Side-chain replacements in a minibinder against an Acinetobacter isomerase

The target was 5-carboxymethyl-2-hydroxymuconate Delta-isomerase from Acinetobacter, or possibly one domain of it, with this sequence: MPHLIANYSENIKDLKVKELLLNMNKALFSTGLFATSEEIKSRGQCNYDVVIGLDSKEEAYLHIILYILSGRNDEEKDYLSRTLLKTVEQEITTTKREEISIQICIEVTEIDRKSYNKKII

Its binding site was built mainly from helices and the loops beside them. The starting design was a helical minibinder of 89 residues: SLEYIGAPFQEHPGGLEALEEINKQLLALVREYYEAGTMTEEELFQRARAIIASVYKKYGMDLEELGDEADAHVRYLLDNAKRTYADQQ

Computed backbone of the complex, before any changes:
């Protein structure tokens, strides 16, 4: 099932979005919590209207939401969240970004198993 | 923490490929367990453990290096395969 949405501010220069998404998918699979890698789906969304805090200093924002089916416990969700954070941090650090501060925020959210449907055509 | 579950696959160069092969075989085993109905839970666990150990060896990994965590590692991957099988029904 899992769906991942990476909402990033446009001012993150030279972000290789598809590489980041792929590395997050690999990291999720490597946790052992998803038995089929093909079900892990991720996408990026670029945001132009972003404000952080109370002043006009330029900062960047990367908000990742992982949607999973209901039934995972808090320890599993924490494991997924920390795995994603580590992956994103490594990707950002490796690419030698500008000195702009980036807030990286990960959340894991359950989807109701009874109302989720999927089909491959 | 659950990092011990994924660490072997994250730390070894062929780890993702090994995990893919493990999951394929575990899903087939779990299908046999539920559909045939003749396998005990203990037999299921021992066969799952054998699958994982065999794939580890193929990729130059050693399940027994996990020590006291080896059985928990097997249990977690097996339980996750059971969940995935149920979700596909």
């Amino acid at each position: 099932m899992p769906h991942l949405i990476a909402n990033y501010s446009e001012n993150i220069k030279d972000l290789k979005v598809k590489e980041l998404l792929l590395n997050m998918n690999k990291a999720l699979f490597s946790t052992g919590l998803f038995a089929t890698s093909e079900e892990i789906k991720s996408r990026g969304q670029c945001n132009y209207d972003v404000v952080i805090g109370l002043d006009s200093k330029e900062e960047a924002y990367l908000h990742i939401i992982l949607y999973i089916l209901s039934g995972r416990n808090d320890e599993e969700k924490d494991y997924l969240s920390r795995t994603l954070l580590k992956t994103v941090e490594q990707e950002i650090t490796t690419t030698k970004r500008e000195e702009i501060s980036i807030q990286i925020c990960i959340e894991v959210t359950e989807i109701d198993r009874k109302s989720y449907n999927k089909k491959i055509i | 923490s659950l990092e011990y579950i994924g660490a072997p696959f994250q730390e070894h160069p062929g780890g993702l490929e090994a995990l893919e092969e493990i999951n394929k075989q575990l899903l087939a085993l779990v299908r046999e367990y539920y559909e045939a109905g003749t396998m005990t839970e203990e037999e299921l666990f021992q066969r799952a453990r054998a699958i994982i150990a065999s794939v580890y060896k193929k990729y130059g990994m050693d399940l027994e290096e996990l020590g006291d965590e080896a059985d928990a590692h097997v249990r977690y991957l097996l339980d996750n395969a059971k969940r995935t099988y149920a979700d596909q029904q």

Every structure and every effect on binding described here came from computation, and none was measured.

In the starting model, the binder's first helix lay against target Y79 and reached across to S30. Its second helix ran along target K26, F29, S30, A35 and S37, while its fourth covered the target loop from G32 to A35 and extended toward R72 and R113. Each variant was compared with the baseline, meaning the best design up to that point.

The replacement G6→Q, in the binder's first helix, was expected to help binding. Glycine had offered only a backbone hydrogen bond to target Y79. Glutamine lay against target S30, T31 and Y79, and formed hydrogen bonds with S30, Y79 and the backbone of A27. An amide can both donate and accept hydrogen bonds, which probably suited this hydroxyl-rich patch, although the whole binder also shifted and several neighbouring contacts changed. This variant became the baseline.

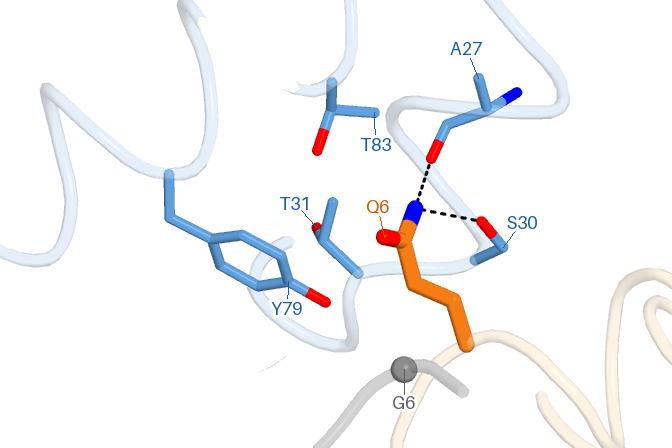
Binder G6→Q, with the old residue in gray, the new side chain in orange, and target A27, S30, T31, Y79 and T83 in blue. Each close-up shows one of several predicted models, with close polar atoms joined by dashes; the description keeps to bonds found in a majority of the models.

In the second helix, L19→F was expected to hurt badly. Leucine had rested on target F29 and S30, whereas with phenylalanine the binder could not be placed reliably on the target. The rigid ring may have been too bulky for the space, but there were no trustworthy new contacts to check that against. Leucine stayed.

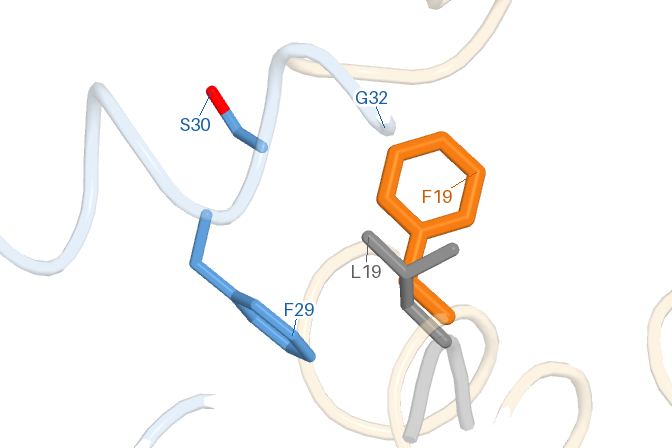
Binder L19→F beside target F29, S30 and G32.

Near the end of the fourth helix, Q88→N was predicted to hurt and was dropped. Neither the glutamine nor the shorter asparagine held a lasting contact with the target, and the only difference elsewhere was that binder L2 now touched target E75. The contacts did not explain the result.

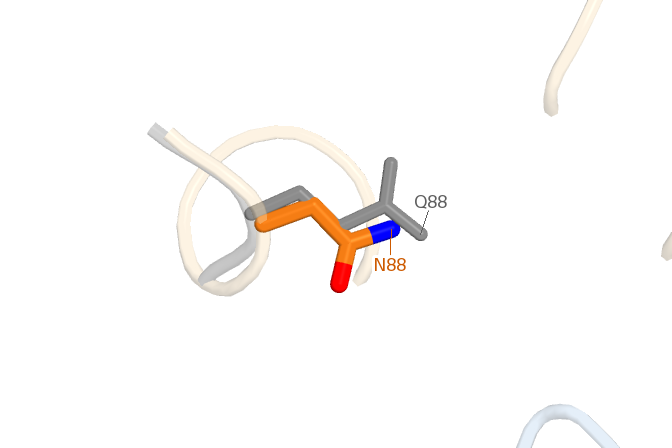
Binder Q88→N, with no target residue near enough to draw.

The variant carrying I5→F in the first helix was expected to bind far less well. Isoleucine had only grazed target S30, T31 and Y79, and the larger phenylalanine found no stable partner. Binder Q6 and E20 lost their hydrogen bonds to the backbone of target A27 and S37, respectively, and binder L16 came away from target F29. Position 5 may therefore have influenced how the binder sat, despite making little contact itself. The baseline stood.

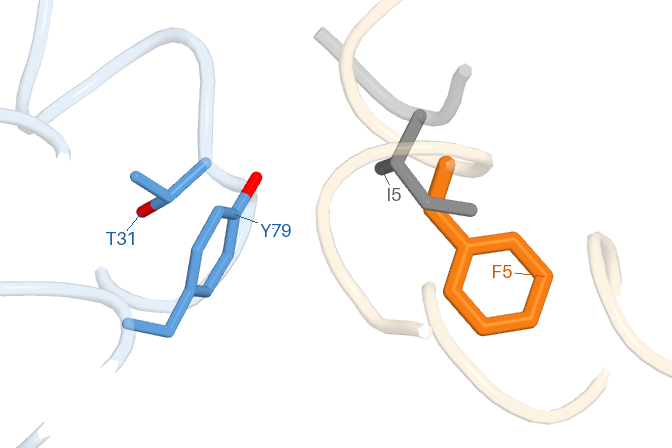
Binder I5→F near target T31 and Y79.

N23→L, in the second helix, was predicted to hurt a great deal and was not kept. Asparagine had touched target A35 and made hydrogen bonds to the backbone of F34 and A35. Leucine made nonpolar contact with target F29 and A35, but its side chain could not form those bonds. Presumably the packing it gained was too little to pay for what was lost.

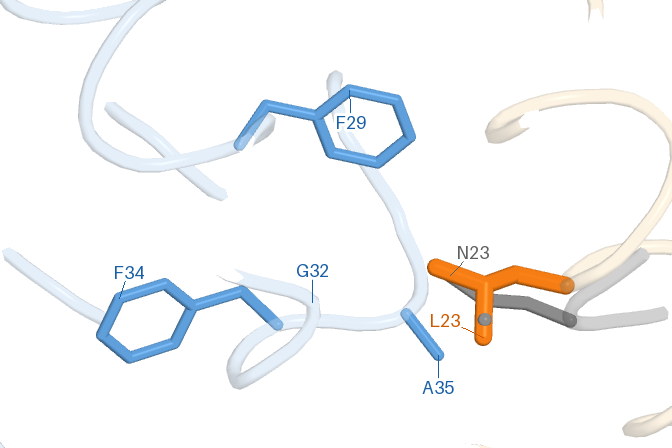
Binder N23→L with target F29, G32, F34 and A35.

Back in the first helix, Q10→F was expected to hurt. Glutamine had leaned on target S30, and the ring spread across K26, A27 and S30. Covering more surface was evidently not enough, perhaps because a polar side chain was a better neighbour for the serine hydroxyl and the charged lysine. Glutamine was retained.

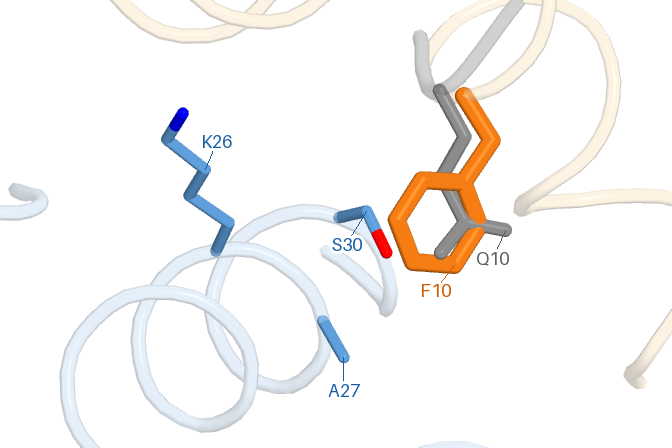
Binder Q10→F alongside target K26, A27 and S30.

With I5→T, binding was predicted to suffer, so isoleucine remained. Threonine is branched like isoleucine but smaller and polar, and it gave up the glancing contact with target S30, T31 and Y79. Binder Q6, L16 and E20 lost the same interactions as they had with phenylalanine here. Taken together, the two variants suggested that a medium-sized aliphatic residue helped seat the first and second helices.

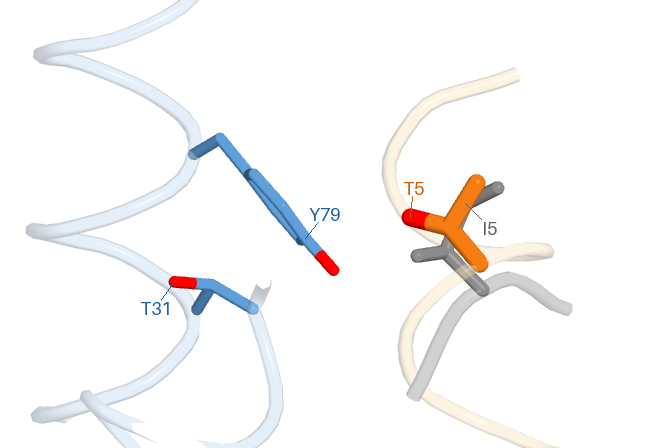
Binder I5→T near target T31 and Y79.

Q6→T was expected to make little difference. Threonine kept glutamine's contact with target T31 and its hydrogen bond to Y79, but no longer engaged A27 or S30. The binder shifted, bringing its L2 against target E75 and E76 and its E3 against target Y79. Either the shared T31 and Y79 contacts were the useful part, or the new position made up for the losses. The baseline kept Q6.

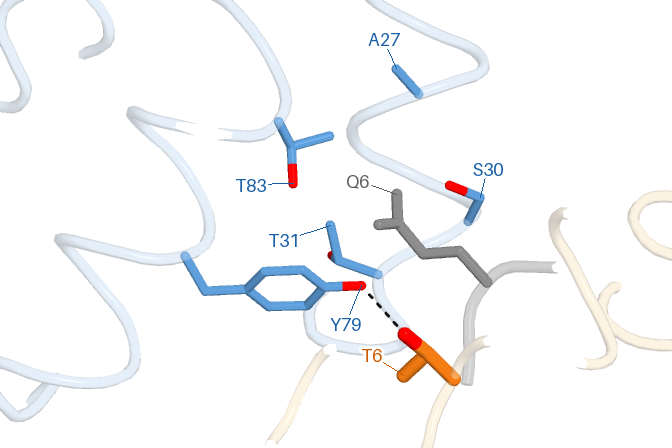
Binder Q6→T among target A27, S30, T31, Y79 and T83.

L16→M, early in the second helix, was expected to hurt severely. Leucine had touched target K26, F29 and S30, while methionine reached only K26 and S30, and binder N23 also lost its hydrogen bond to the backbone of target F34. Both side chains are hydrophobic, so the difference probably lay in shape, with branched leucine fitting better than the more flexible methionine. The replacement was discarded.

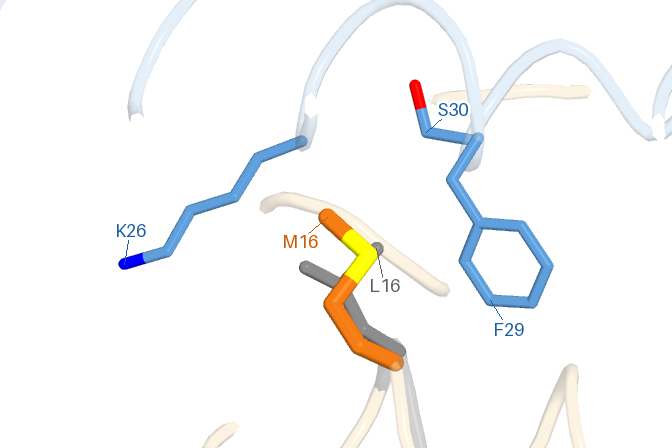
Binder L16→M beside target K26, F29 and S30.

For E3→Q in the first helix, the prediction was a large loss of binding. In the baseline, glutamate formed a salt bridge with target K86, whereas the neutral glutamine had no persistent partner. Several contacts along the binder's second helix also disappeared. Since the two side chains are nearly the same size, the missing negative charge was the likeliest cause, and glutamate stayed.

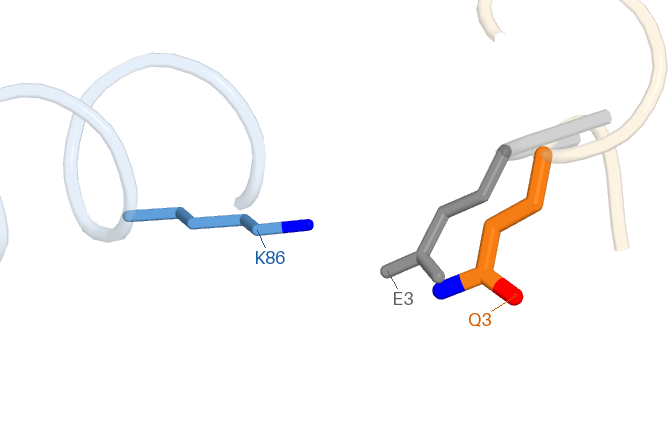
Binder E3→Q with target K86.

In the fourth helix, Y76→W was expected neither to help nor to hurt. Tryptophan preserved tyrosine's hydrogen bond to the backbone of target T31 and added contact with target L33 and Y79. The position seemed to accept either aromatic hydrogen-bond donor, with no evident reward for the larger ring. Tyrosine was carried forward.

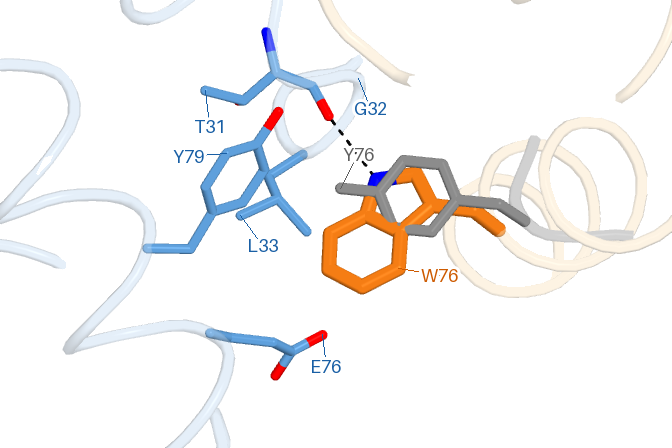
Binder Y76→W among target T31, G32, L33, E76 and Y79.

Shortening a second-helix side chain through E20→D was predicted to hurt greatly. Glutamate had lain against target F29 while hydrogen bonding to both the side chain and the backbone of target S37. Aspartate kept the charge and the F29 contact but lost those bonds, most likely because it was a methylene too short to reach. The baseline was unchanged.

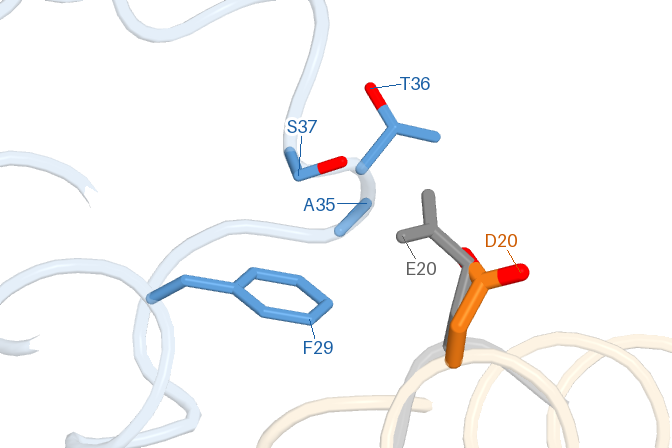
Binder E20→D alongside target F29, A35, T36 and S37.

N23→F was expected to help. Phenylalanine gave up asparagine's hydrogen bonds to the backbone of target F34 and A35 and settled against F29, G32 and A35, while binder L27 also came into contact with target A35. Leucine had sacrificed the same bonds without packing against G32. Glycine leaves the backbone exposed, so a broad, flat ring could plausibly cover this loop well enough to repay the loss. This variant, carrying both Q6 and F23, became the baseline.

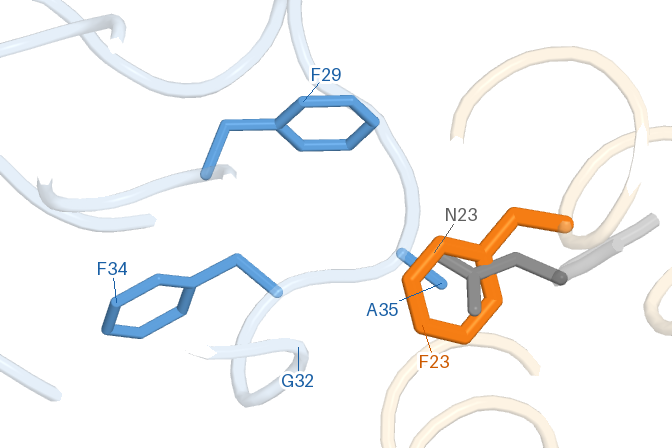
Binder N23→F with target F29, G32, F34 and A35.

In the third helix, Y56→F left predicted binding about where it was and was not adopted. Neither ring made sustained contact with the target. The hydrogen bonds of binder Q6 rearranged around target A27 and S30, apparently without much consequence.

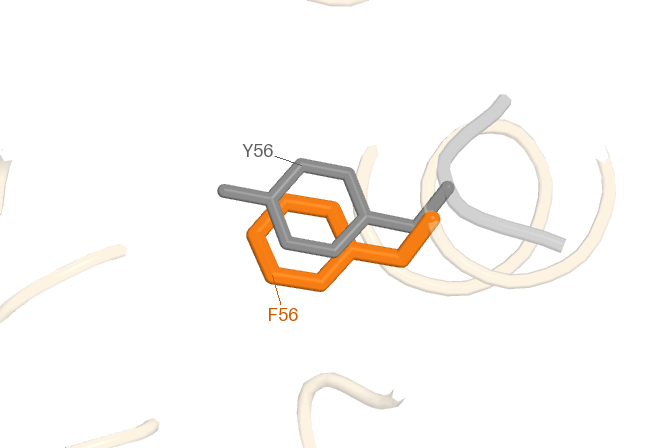
Binder Y56→F, with no target residue close enough to show.

The binder replacement Y76→E was expected to hurt. In this baseline, tyrosine covered target T31, G32 and L33 and donated a hydrogen bond to the T31 backbone. Glutamate lost all of that and placed a negative charge near the target's own E76. Lost packing and charge repulsion could both have contributed, and this variant did not separate them. Tyrosine remained.

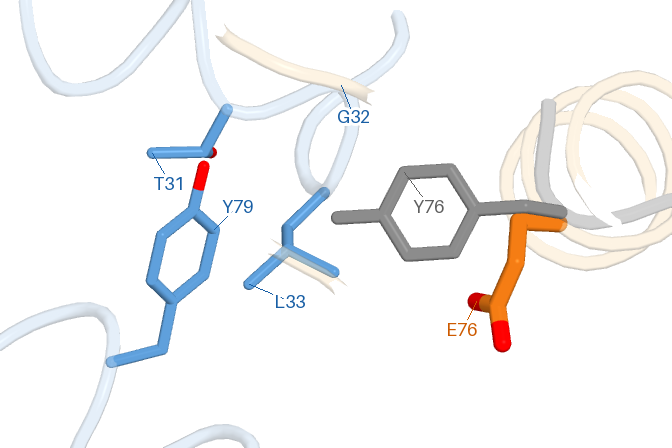
Binder Y76→E near target T31, G32, L33 and Y79.

No appreciable effect on binding was expected from Y4→N. Although this residue belonged to the first helix, neither tyrosine nor asparagine engaged the target consistently, and the other contacts were undisturbed. The baseline kept its tyrosine.

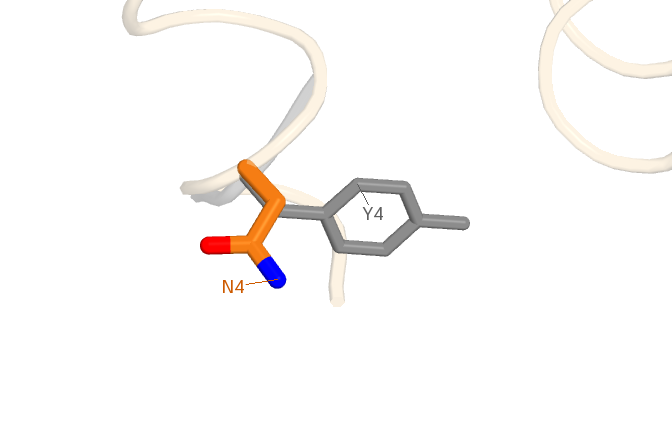
Binder Y4→N, with no target residue within drawing range.

One position earlier, E3→D was predicted to be about neutral and was not taken forward. Glutamate was paired with target R82 in this baseline, and aspartate made the same salt bridge. Set beside the glutamine variant, this suggested that charge mattered more than length at position 3, in contrast to binder position 20, where the same shortening had been costly.

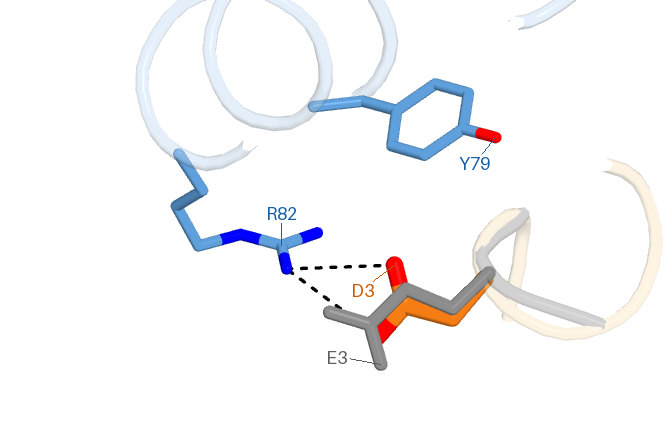
Binder E3→D beside target Y79 and R82.

L19→W, in the second helix, was expected to hurt substantially and was rejected. Tryptophan retained leucine's contacts with target F29 and S30, reached G32 and added a hydrogen bond to the S30 backbone. Some new contacts appeared elsewhere too, but binder Q6 lost its hydrogen bonds to target A27 and S30, and binder L2 lost its backbone bond to target Y79. As with phenylalanine here, a bulky ring probably could not fit without disturbing the surrounding interface.

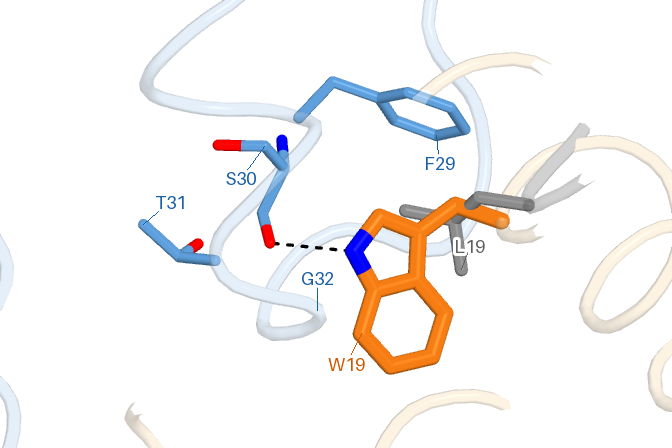
Binder L19→W among target F29, S30, T31 and G32.

The best design overall carried G6→Q and N23→F. It was predicted to bind better than the starting design, and its interface was modelled with confidence. Its sequence was: SLEYIQAPFQEHPGGLEALEEIFKQLLALVREYYEAGTMTEEELFQRARAIIASVYKKYGMDLEELGDEADAHVRYLLDNAKRTYADQQ

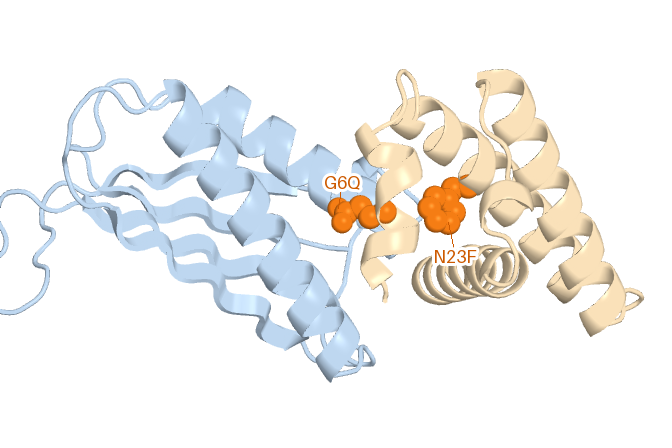
The whole final complex, with the target in pale blue, the binder in pale orange, and the side chains changed by G6→Q and N23→F as orange spheres.

The predictions favoured a binder that fitted closely over the target from F29 to A35, with a particular shape at each position. On the binder's second helix, that meant leucine at 16 and 19, phenylalanine at 23, and a glutamate at 20 long enough to reach target S37. On the first helix, they favoured isoleucine at 5, glutamine or threonine at 6 to engage target T31 and Y79, glutamine over phenylalanine at 10, and an acidic residue at 3 near target R82 and K86. On the fourth, tyrosine or tryptophan at 76 supplied an aromatic surface and a hydrogen bond to the backbone of target T31. Binder positions 4 and 56 tolerated the replacements tried.

The predictions argued against large rings at binder position 19, phenylalanine or threonine at 5, methionine at 16 and leucine at 23. They also disfavoured removing the charge at 3, putting glutamate at 76, and shortening the side chain at 20 or, for no clear reason, at 88. Added contact alone was a poor guide, and extra bulk seemed to pay only where the target had room for it.